# Substitutions in a nanobody designed against Lmo1659

Target, the bacterial protein Lmo1659: MITYYFNNKADDKGRHEVHERTCRYLPENKTEIGVFSSCQDAIRQAKLQHFQKEFDGCFWCSRSCHKG

Starting nanobody, numbered sequentially along the chain: QVQLVESGGGLVQPGGSLRLSCAASGFVAGIYYSTWVRQAPGKGPEWIATIQNSGAAYYADSTKGRFTISRDNAKNTLYLQMTSLKPEDTALYYCARLEYGDDPHGDKLYRGPGTQVTVSS

Backbone model:
């Protein structure tokens, strides 16, 4: 299990990218989601905590959750 | 028709306790994250607690140690036990359920209309 964050800045499709704590591309301007075993669980919790936001997985650290 | 309906709110004095209920109907058997969220007047939603399908529970720091999330699967009901209530706990409390599968981008979020909790002397 590892800490997940989302980028406070949305991408060009209005989605906030989700990253593991150890991601090379971890943004400086971020919000902690919590500790999870998968990006799927992290995104689910983020949606519950932030109803108004949309999320996507980082291409590099959260590939199975990445839509682009 | 899928529906979530909260109950158990009301007026309570500081230091008091309340138990909120969230009755779910119309849901198919599945895997759900269930959560409580509150919203005070003029503020955005504040997450309180989540219970995962495994029964693991997670809490926001603001209410940790005072509020307990639980569920009764036989009754399809989610609970929030609130103790040591403070005036700053005054808010509309609502439950939400996230139906999930393999792809979180396809997950569906359901919310109830909420139940008012007012903590005042």
């Amino acid at each position: 299990m590892i800490t997940y964050y989302f980028n406070n800045k949305a991408d060009d499709k209005g989605r906030h990218e989700v990253h593991e704590r150890t991601c090379r591309y971890l943004p400086e301007n971020k919000t902690e989601i919590g500790v999870f075993s998968s990006c799927q669980d992290a995104i689910r919790q983020a949606k519950l905590q932030h109803f108004q936001k949309e999320f996507d997985g980082c291409f590099w650290c959260s590939r199975s959750c990445h839509k682009g | 028709q899928v529906q979530l309906v909260e109950s158990g709110g009301g007026l309570v004095q500081p230091g008091g306790s309340l138990r909120l209920s969230c009755a779910a109907s119309g849901f198919v058997a599945g895997i759900y994250y269930s959560t409580w969220v509150r919203q005070a007047p003029g503020k955005g939603p504040e997450w309180i607690a989540t219970i995962q399908n495994s029964g693991a529970a997670y809490y926001a720091d603001s209410t940790k140690g005072r509020f307990t999330i639980s569920r009764d699967n036989a009754k399809n009901t989610l609970y929030l036990q609130m103790t040591s209530l403070k005036p700053e706990d005054t808010a509309l409390y609502y439950c939400a359920r996230l139906e999930y599968g393999d792809d979180p981008h396809g997950d569906k979020l359901y919310r109830g209309p909420g139940t008012q909790v007012t903590v005042s002397s």

All structures are computer models, and all effects on binding are predicted from them rather than measured.

## 1. Y33W

The predicted grip of the Y33W mutant on the target tightens. The starting nanobody cannot be placed reliably, whereas the mutant sets W33, in CDR1, against target helix residues D41, R44, Q45 and L48. The broad indole ring probably gives the binder an anchor on this helix. The mutant becomes the template, the design on which further substitutions are made.

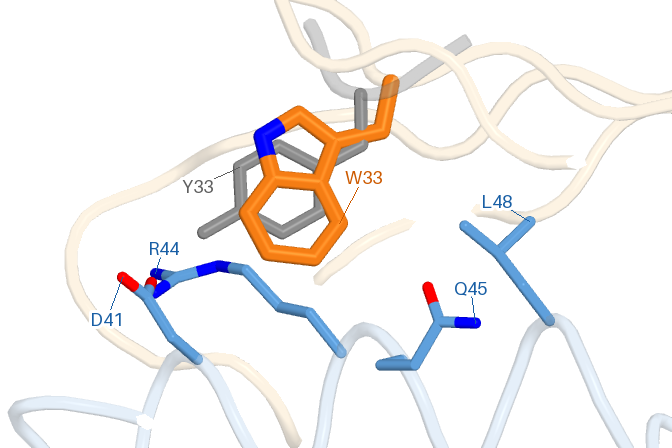
Y33W, with the old side chain in gray, the new one in orange, and target residues D41, R44, Q45 and L48 in blue. Only one of the repeated predictions is pictured each time, with dashes for its possible hydrogen bonds; only those that persist from model to model count as bonds in the text.

## 2. D107G

With D107G, modelled binding persists essentially unchanged relative to the template. In CDR3, D107 forms a salt bridge with target R44 and a backbone hydrogen bond to target K47, while glycine only grazes K47. Binder Y100 also loses its hydrogen bond to target D41, and binder H105 its contact with target D56. These interactions appear dispensable here, but the template keeps D107.

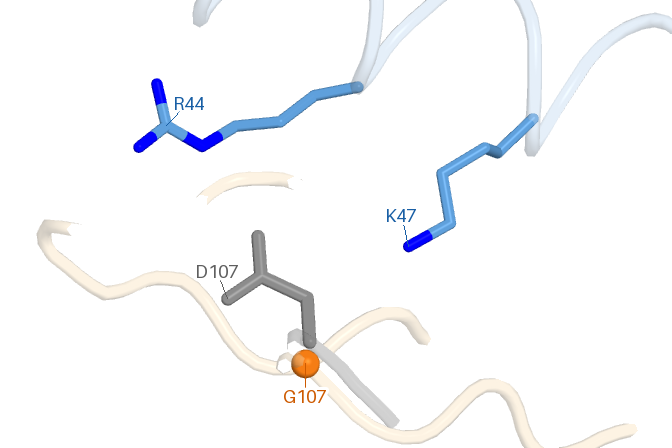
D107G beside target residues R44 and K47.

## 3. L98E

Incorporating L98E is expected to reduce affinity. L98, in CDR3, rests against target R44 and L48, and with glutamate the binder no longer has a dependable placement. A carboxylate is probably a poor partner for the leucine and the hydrocarbon stem of the arginine. L98 stays.

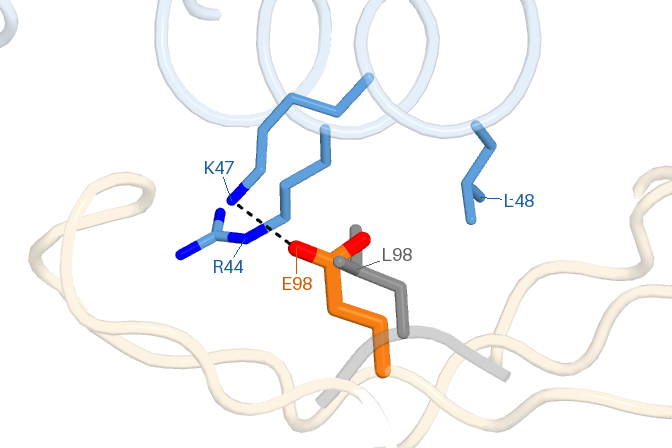
L98E with target residues R44, K47 and L48.

## 4. Y100L

The Y100L mutant is predicted to bind the target better. Y100, in CDR3, hydrogen-bonds to target D41 and lies against target R44, and leucine keeps only the latter contact. Binder P104 also loses contact with R44, and binder D107 its backbone hydrogen bond to target K47. These losses do not explain the gain, although a smaller aliphatic group may fit more easily. L100 enters the template.

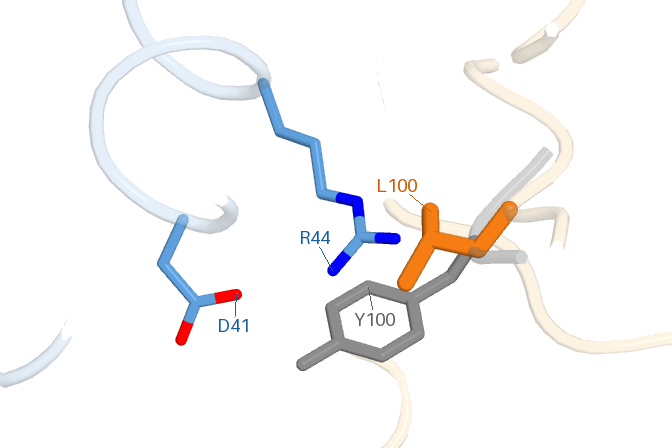
Y100L near target residues D41 and R44.

## 5. L98F

What L98F produces in the model is much weaker binding. Phenylalanine keeps leucine's contacts with target R44 and L48 and adds K47, while binder P45 and D107 gain packing against target F51 and R44, respectively. However, binder W33 leaves target L48, binder A96 leaves F51, and the hydrogen bond from binder T50 to target Q45 disappears. The ring may be too bulky to let its neighbors settle, and it is not adopted.

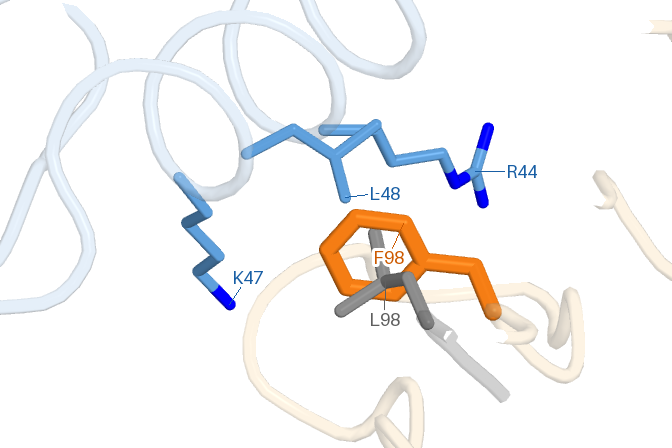
L98F among target residues R44, K47 and L48.

## 6. H105S

Computed binding after H105S is worse than that of the template. H105, in CDR3, hydrogen-bonds to the backbone of target F55 and C65 and contacts D56 and K67. Serine merely brushes target K47 and K67, and is probably too short to reach those backbone groups. Packing shifts elsewhere too: binder W47 replaces W33 against target L48, and binder A96 and L109 leave target F51. H105 is retained.

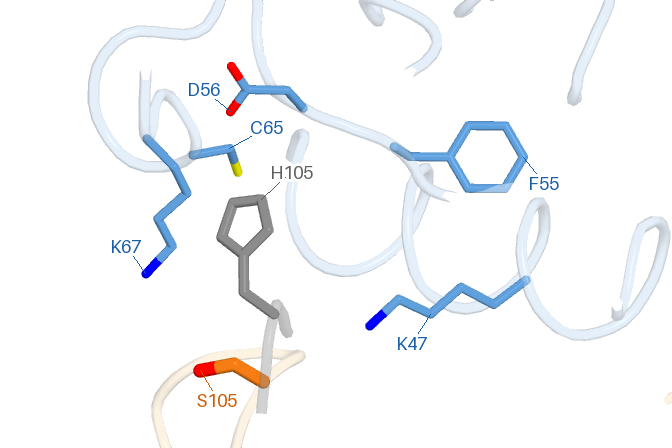
H105S with target residues K47, F55, D56, C65 and K67.

## 7. D102P

The modelled grip of the D102P mutant tightens. Aspartate and proline at this CDR3 position both make only glancing contact with target R44, so direct interactions do not account for the result. Proline restricts the backbone and may hold the loop in a shape suited to the target. P102 is carried forward.

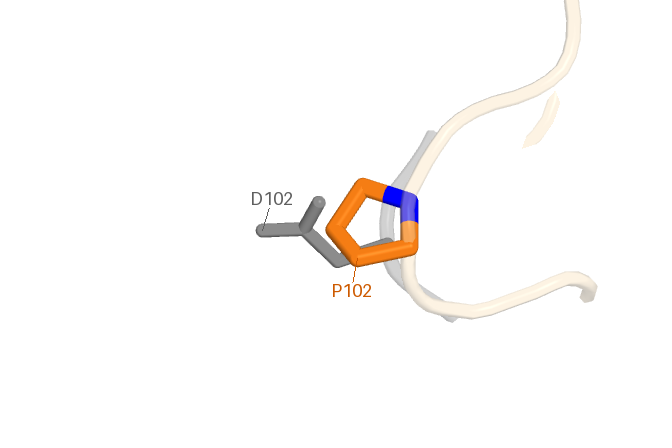
D102P, with no target residue close enough to be drawn.

## 8. L98E

For L98E, now made on the template carrying L100 and P102, predicted binding deteriorates sharply. This time glutamate can be placed against target R44 and L48, as leucine is, but it forms no salt bridge, and binder Y94 loses contact with target F51. The likely cost is shielding a charge from water without pairing it. The template is unchanged.

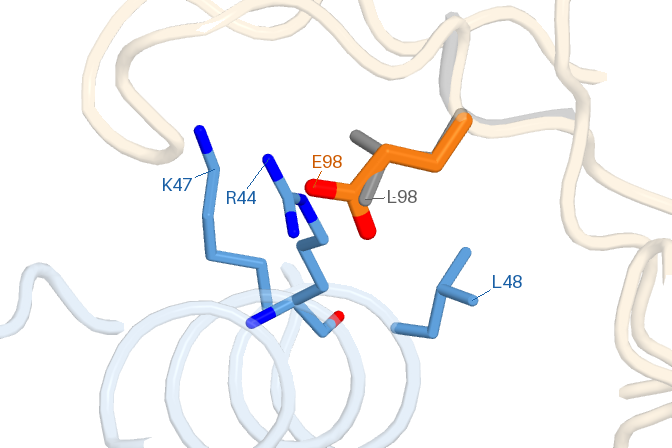
L98E alongside target residues R44, K47 and L48.

## 9. H105F

Incorporating H105F is predicted to reduce affinity. Phenylalanine lies against target I43, F55, D56, C65 and K67, but cannot make histidine's hydrogen bonds to the F55 and C65 backbone. Binder D107 gains packing against target R44, while binder R111 leaves target F51. Together with the serine result, this suggests that the site needs polar atoms as well as reach. Histidine stays.

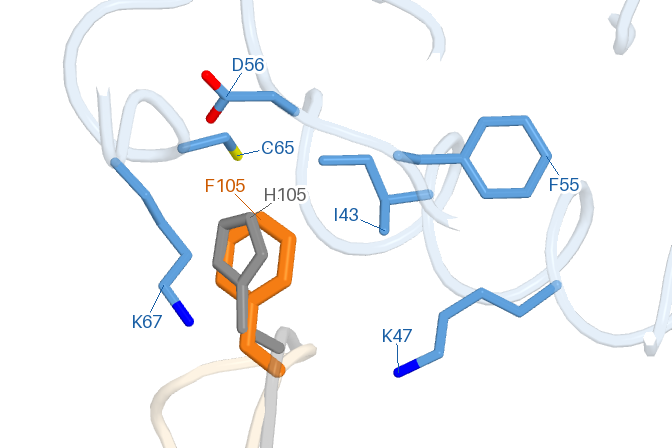
H105F with target residues I43, K47, F55, D56, C65 and K67.

## 10. L100D

The L100D mutant is computed to bind the target far worse. Leucine's packing against target R44 gives way to a salt bridge with the same residue. The ion pair may not repay the cost of stripping water from aspartate. Since leucine also outperforms tyrosine, the position seems to prefer a moderately sized nonpolar group, and L100 remains.

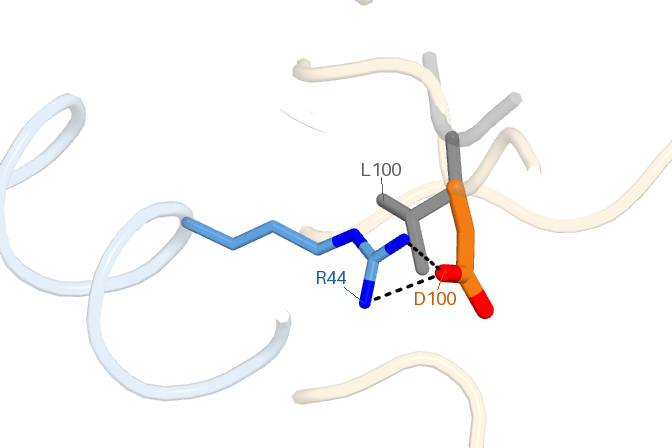
L100D next to target residue R44.

## 11. L109I

What L109I produces is essentially unaltered predicted binding. Both isomers at this CDR3 position touch target F51. Isoleucine also reaches target K47, to which binder H105 gains a backbone hydrogen bond. The additions bring no clear benefit, and either hydrophobic side chain appears adequate beside F51. The template keeps leucine.

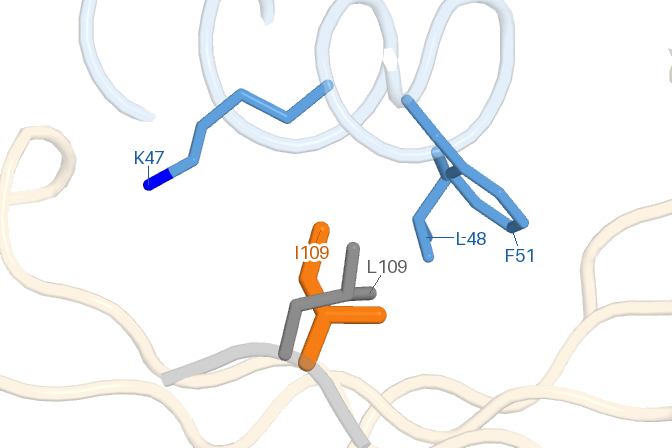
L109I near target residues K47, L48 and F51.

## 12. D107Y

Modelled binding after D107Y is far worse than that of the template. Tyrosine gives up the salt bridge with target R44 and leans on target K47, which loses its hydrogen bond with the backbone of binder P104. Because glycine is tolerated here on an earlier template, the missing salt bridge is unlikely to be the whole cause. More plausibly, the large ring disturbs the loop. D107 is retained.

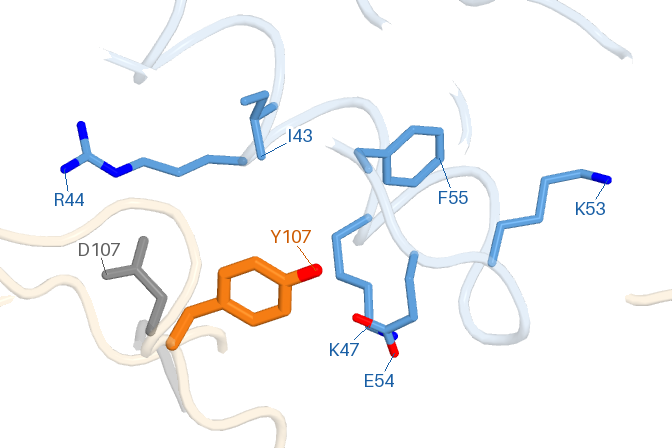
D107Y with target residues I43, R44, K47, K53, E54 and F55.

## 13. H105W

The predicted grip of the H105W mutant loosens. Tryptophan contacts target I43, C65 and K67 but, like serine and phenylalanine, lacks the hydrogen bonds to the target backbone, probably their shared weakness. Among other shifts, binder W33 and T35 leave target L48, and binder P45 replaces Y94 against target F51. The substitution is dropped.

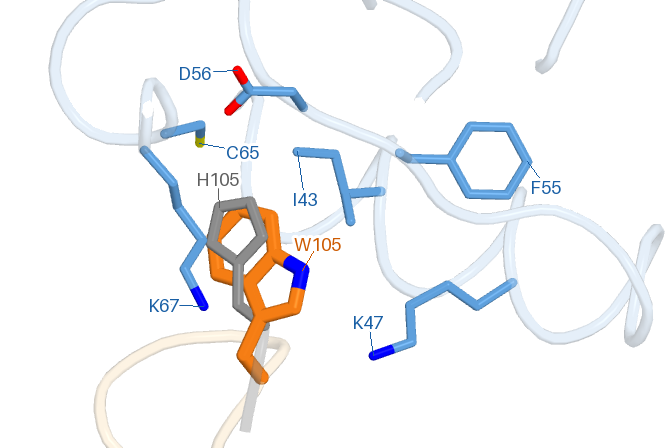
H105W among target residues I43, K47, F55, D56, C65 and K67.

## 14. N53D

With N53D, computed binding remains about level with the template. Neither asparagine nor aspartate at this CDR2 position touches the target consistently, which may be why the added charge matters little. N53 stays.

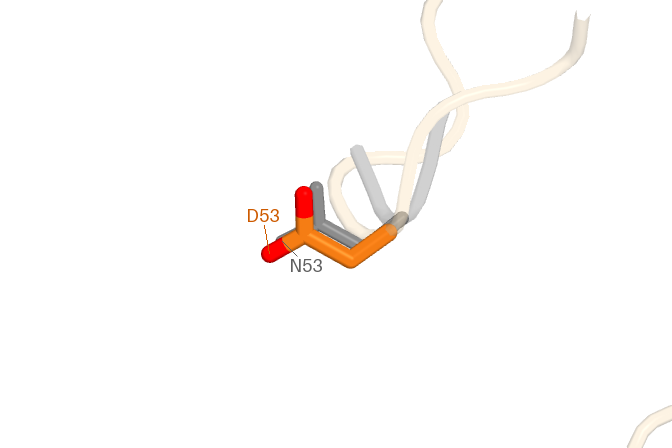
N53D, with no target residue near enough to appear.

## 15. G106T

Incorporating G106T is expected to reduce affinity. Neither residue at this CDR3 position makes lasting contact with the target. However, neighboring binder H105 loses its hydrogen bond to the target F55 backbone, while binder D107 gains packing against target R44. The β-branched threonine may strain the loop, and the template keeps glycine.

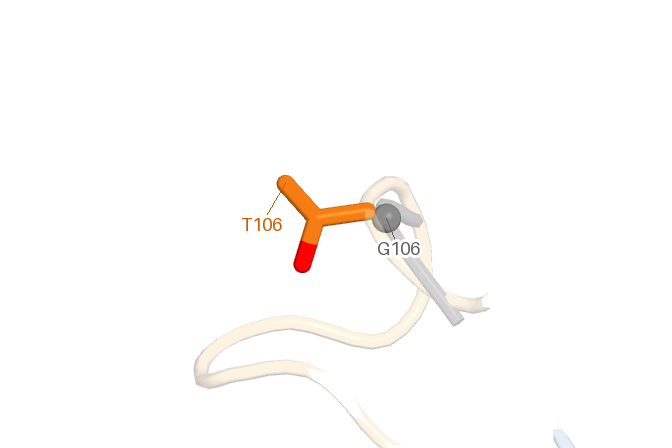
G106T, with no target residue within drawing range.

## 16. Y58L

The Y58L mutant is predicted to bind the target better. Y58, in CDR2, has no stable partner on the target, whereas leucine nestles against target F36, in a strand, and Q45, in the helix. The gain probably comes from extending nonpolar packing to F36. L58 joins the template.

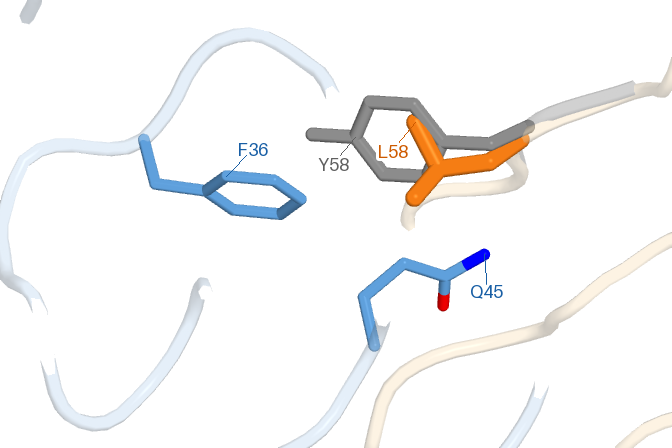
Y58L beside target residues F36 and Q45.

## 17. A29S

What A29S produces in the model is practically unaltered binding. Neither alanine nor serine at this CDR1 position engages the target persistently, so the hydroxyl probably has little to act on. Binder P104 gains contact with target R44 without evident benefit. A29 is kept.

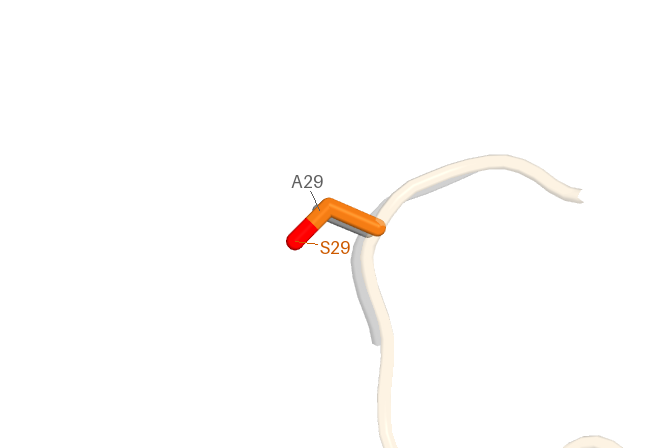
A29S, with no target residue close enough to show.

## 18. G106S

Predicted binding after G106S is on par with that of the template. As with threonine, the new residue makes no sustained target contact, binder H105 loses its bond to target F55, and binder D107 gains packing against target R44. Here, however, H105 gains a hydrogen bond to target D56. That replacement, or serine's lack of branching, may explain the milder effect. G106 remains.

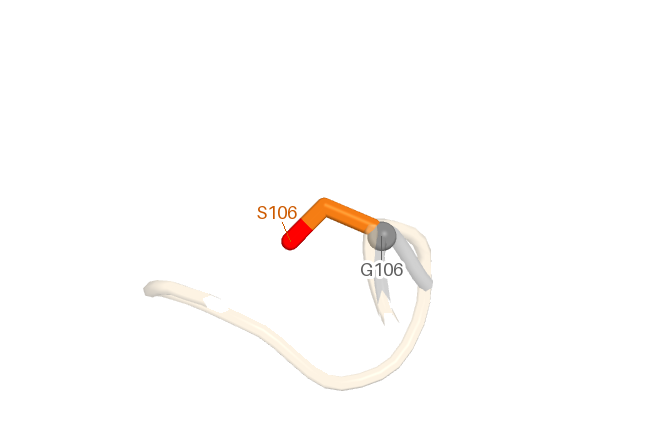
G106S, with no target residue near enough to be drawn.

## Final design and target preferences

The best design overall, Y33W/Y58L/Y100L/D102P, has a confidently modelled interface and is predicted to bind far better than the starting nanobody.

Final sequence: QVQLVESGGGLVQPGGSLRLSCAASGFVAGIYWSTWVRQAPGKGPEWIATIQNSGAALYADSTKGRFTISRDNAKNTLYLQMTSLKPEDTALYYCARLELGPDPHGDKLYRGPGTQVTVSS

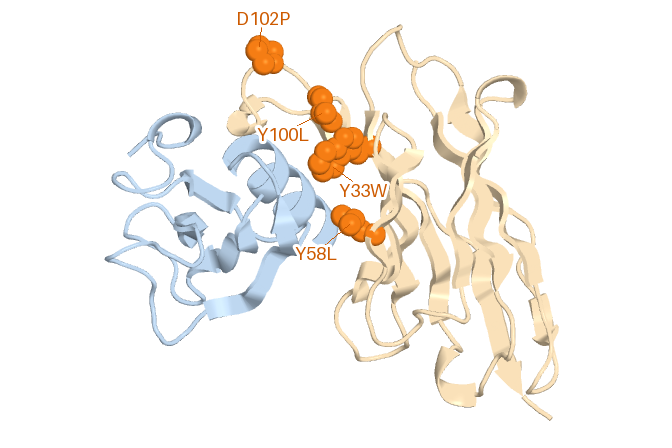
The final complex, with the target in pale blue, the binder in pale orange, and side chains that differ from the start as orange spheres.

The predictions favor a binder that covers the target helix around R44, Q45 and L48 with well-fitted nonpolar side chains: tryptophan at binder position 33 and leucines at 98, 100 and 58, the last also reaching target F36. Binder T35 and W47 add packing on the helix, and T50 a hydrogen bond. Binder V37, Y94, A96, L109 and R111 surround target F51. Of these supporting positions only 109 is varied, and it accepts isoleucine.

In the rest of CDR3, the models favor histidine at 105, which hydrogen-bonds to the backbone of target F55 and C65. They also favor proline at binder position 102, glycine or serine at 106, and a small residue such as aspartate or glycine at 107, probably to preserve the loop's shape.

The predictions argue against acidic residues at binder positions 98 and 100, despite the nearby target R44. They also disfavor bulky aromatic rings at 98 and 107, threonine at 106, and replacements at 105 that give up the hydrogen bonds, even when they touch more of the target.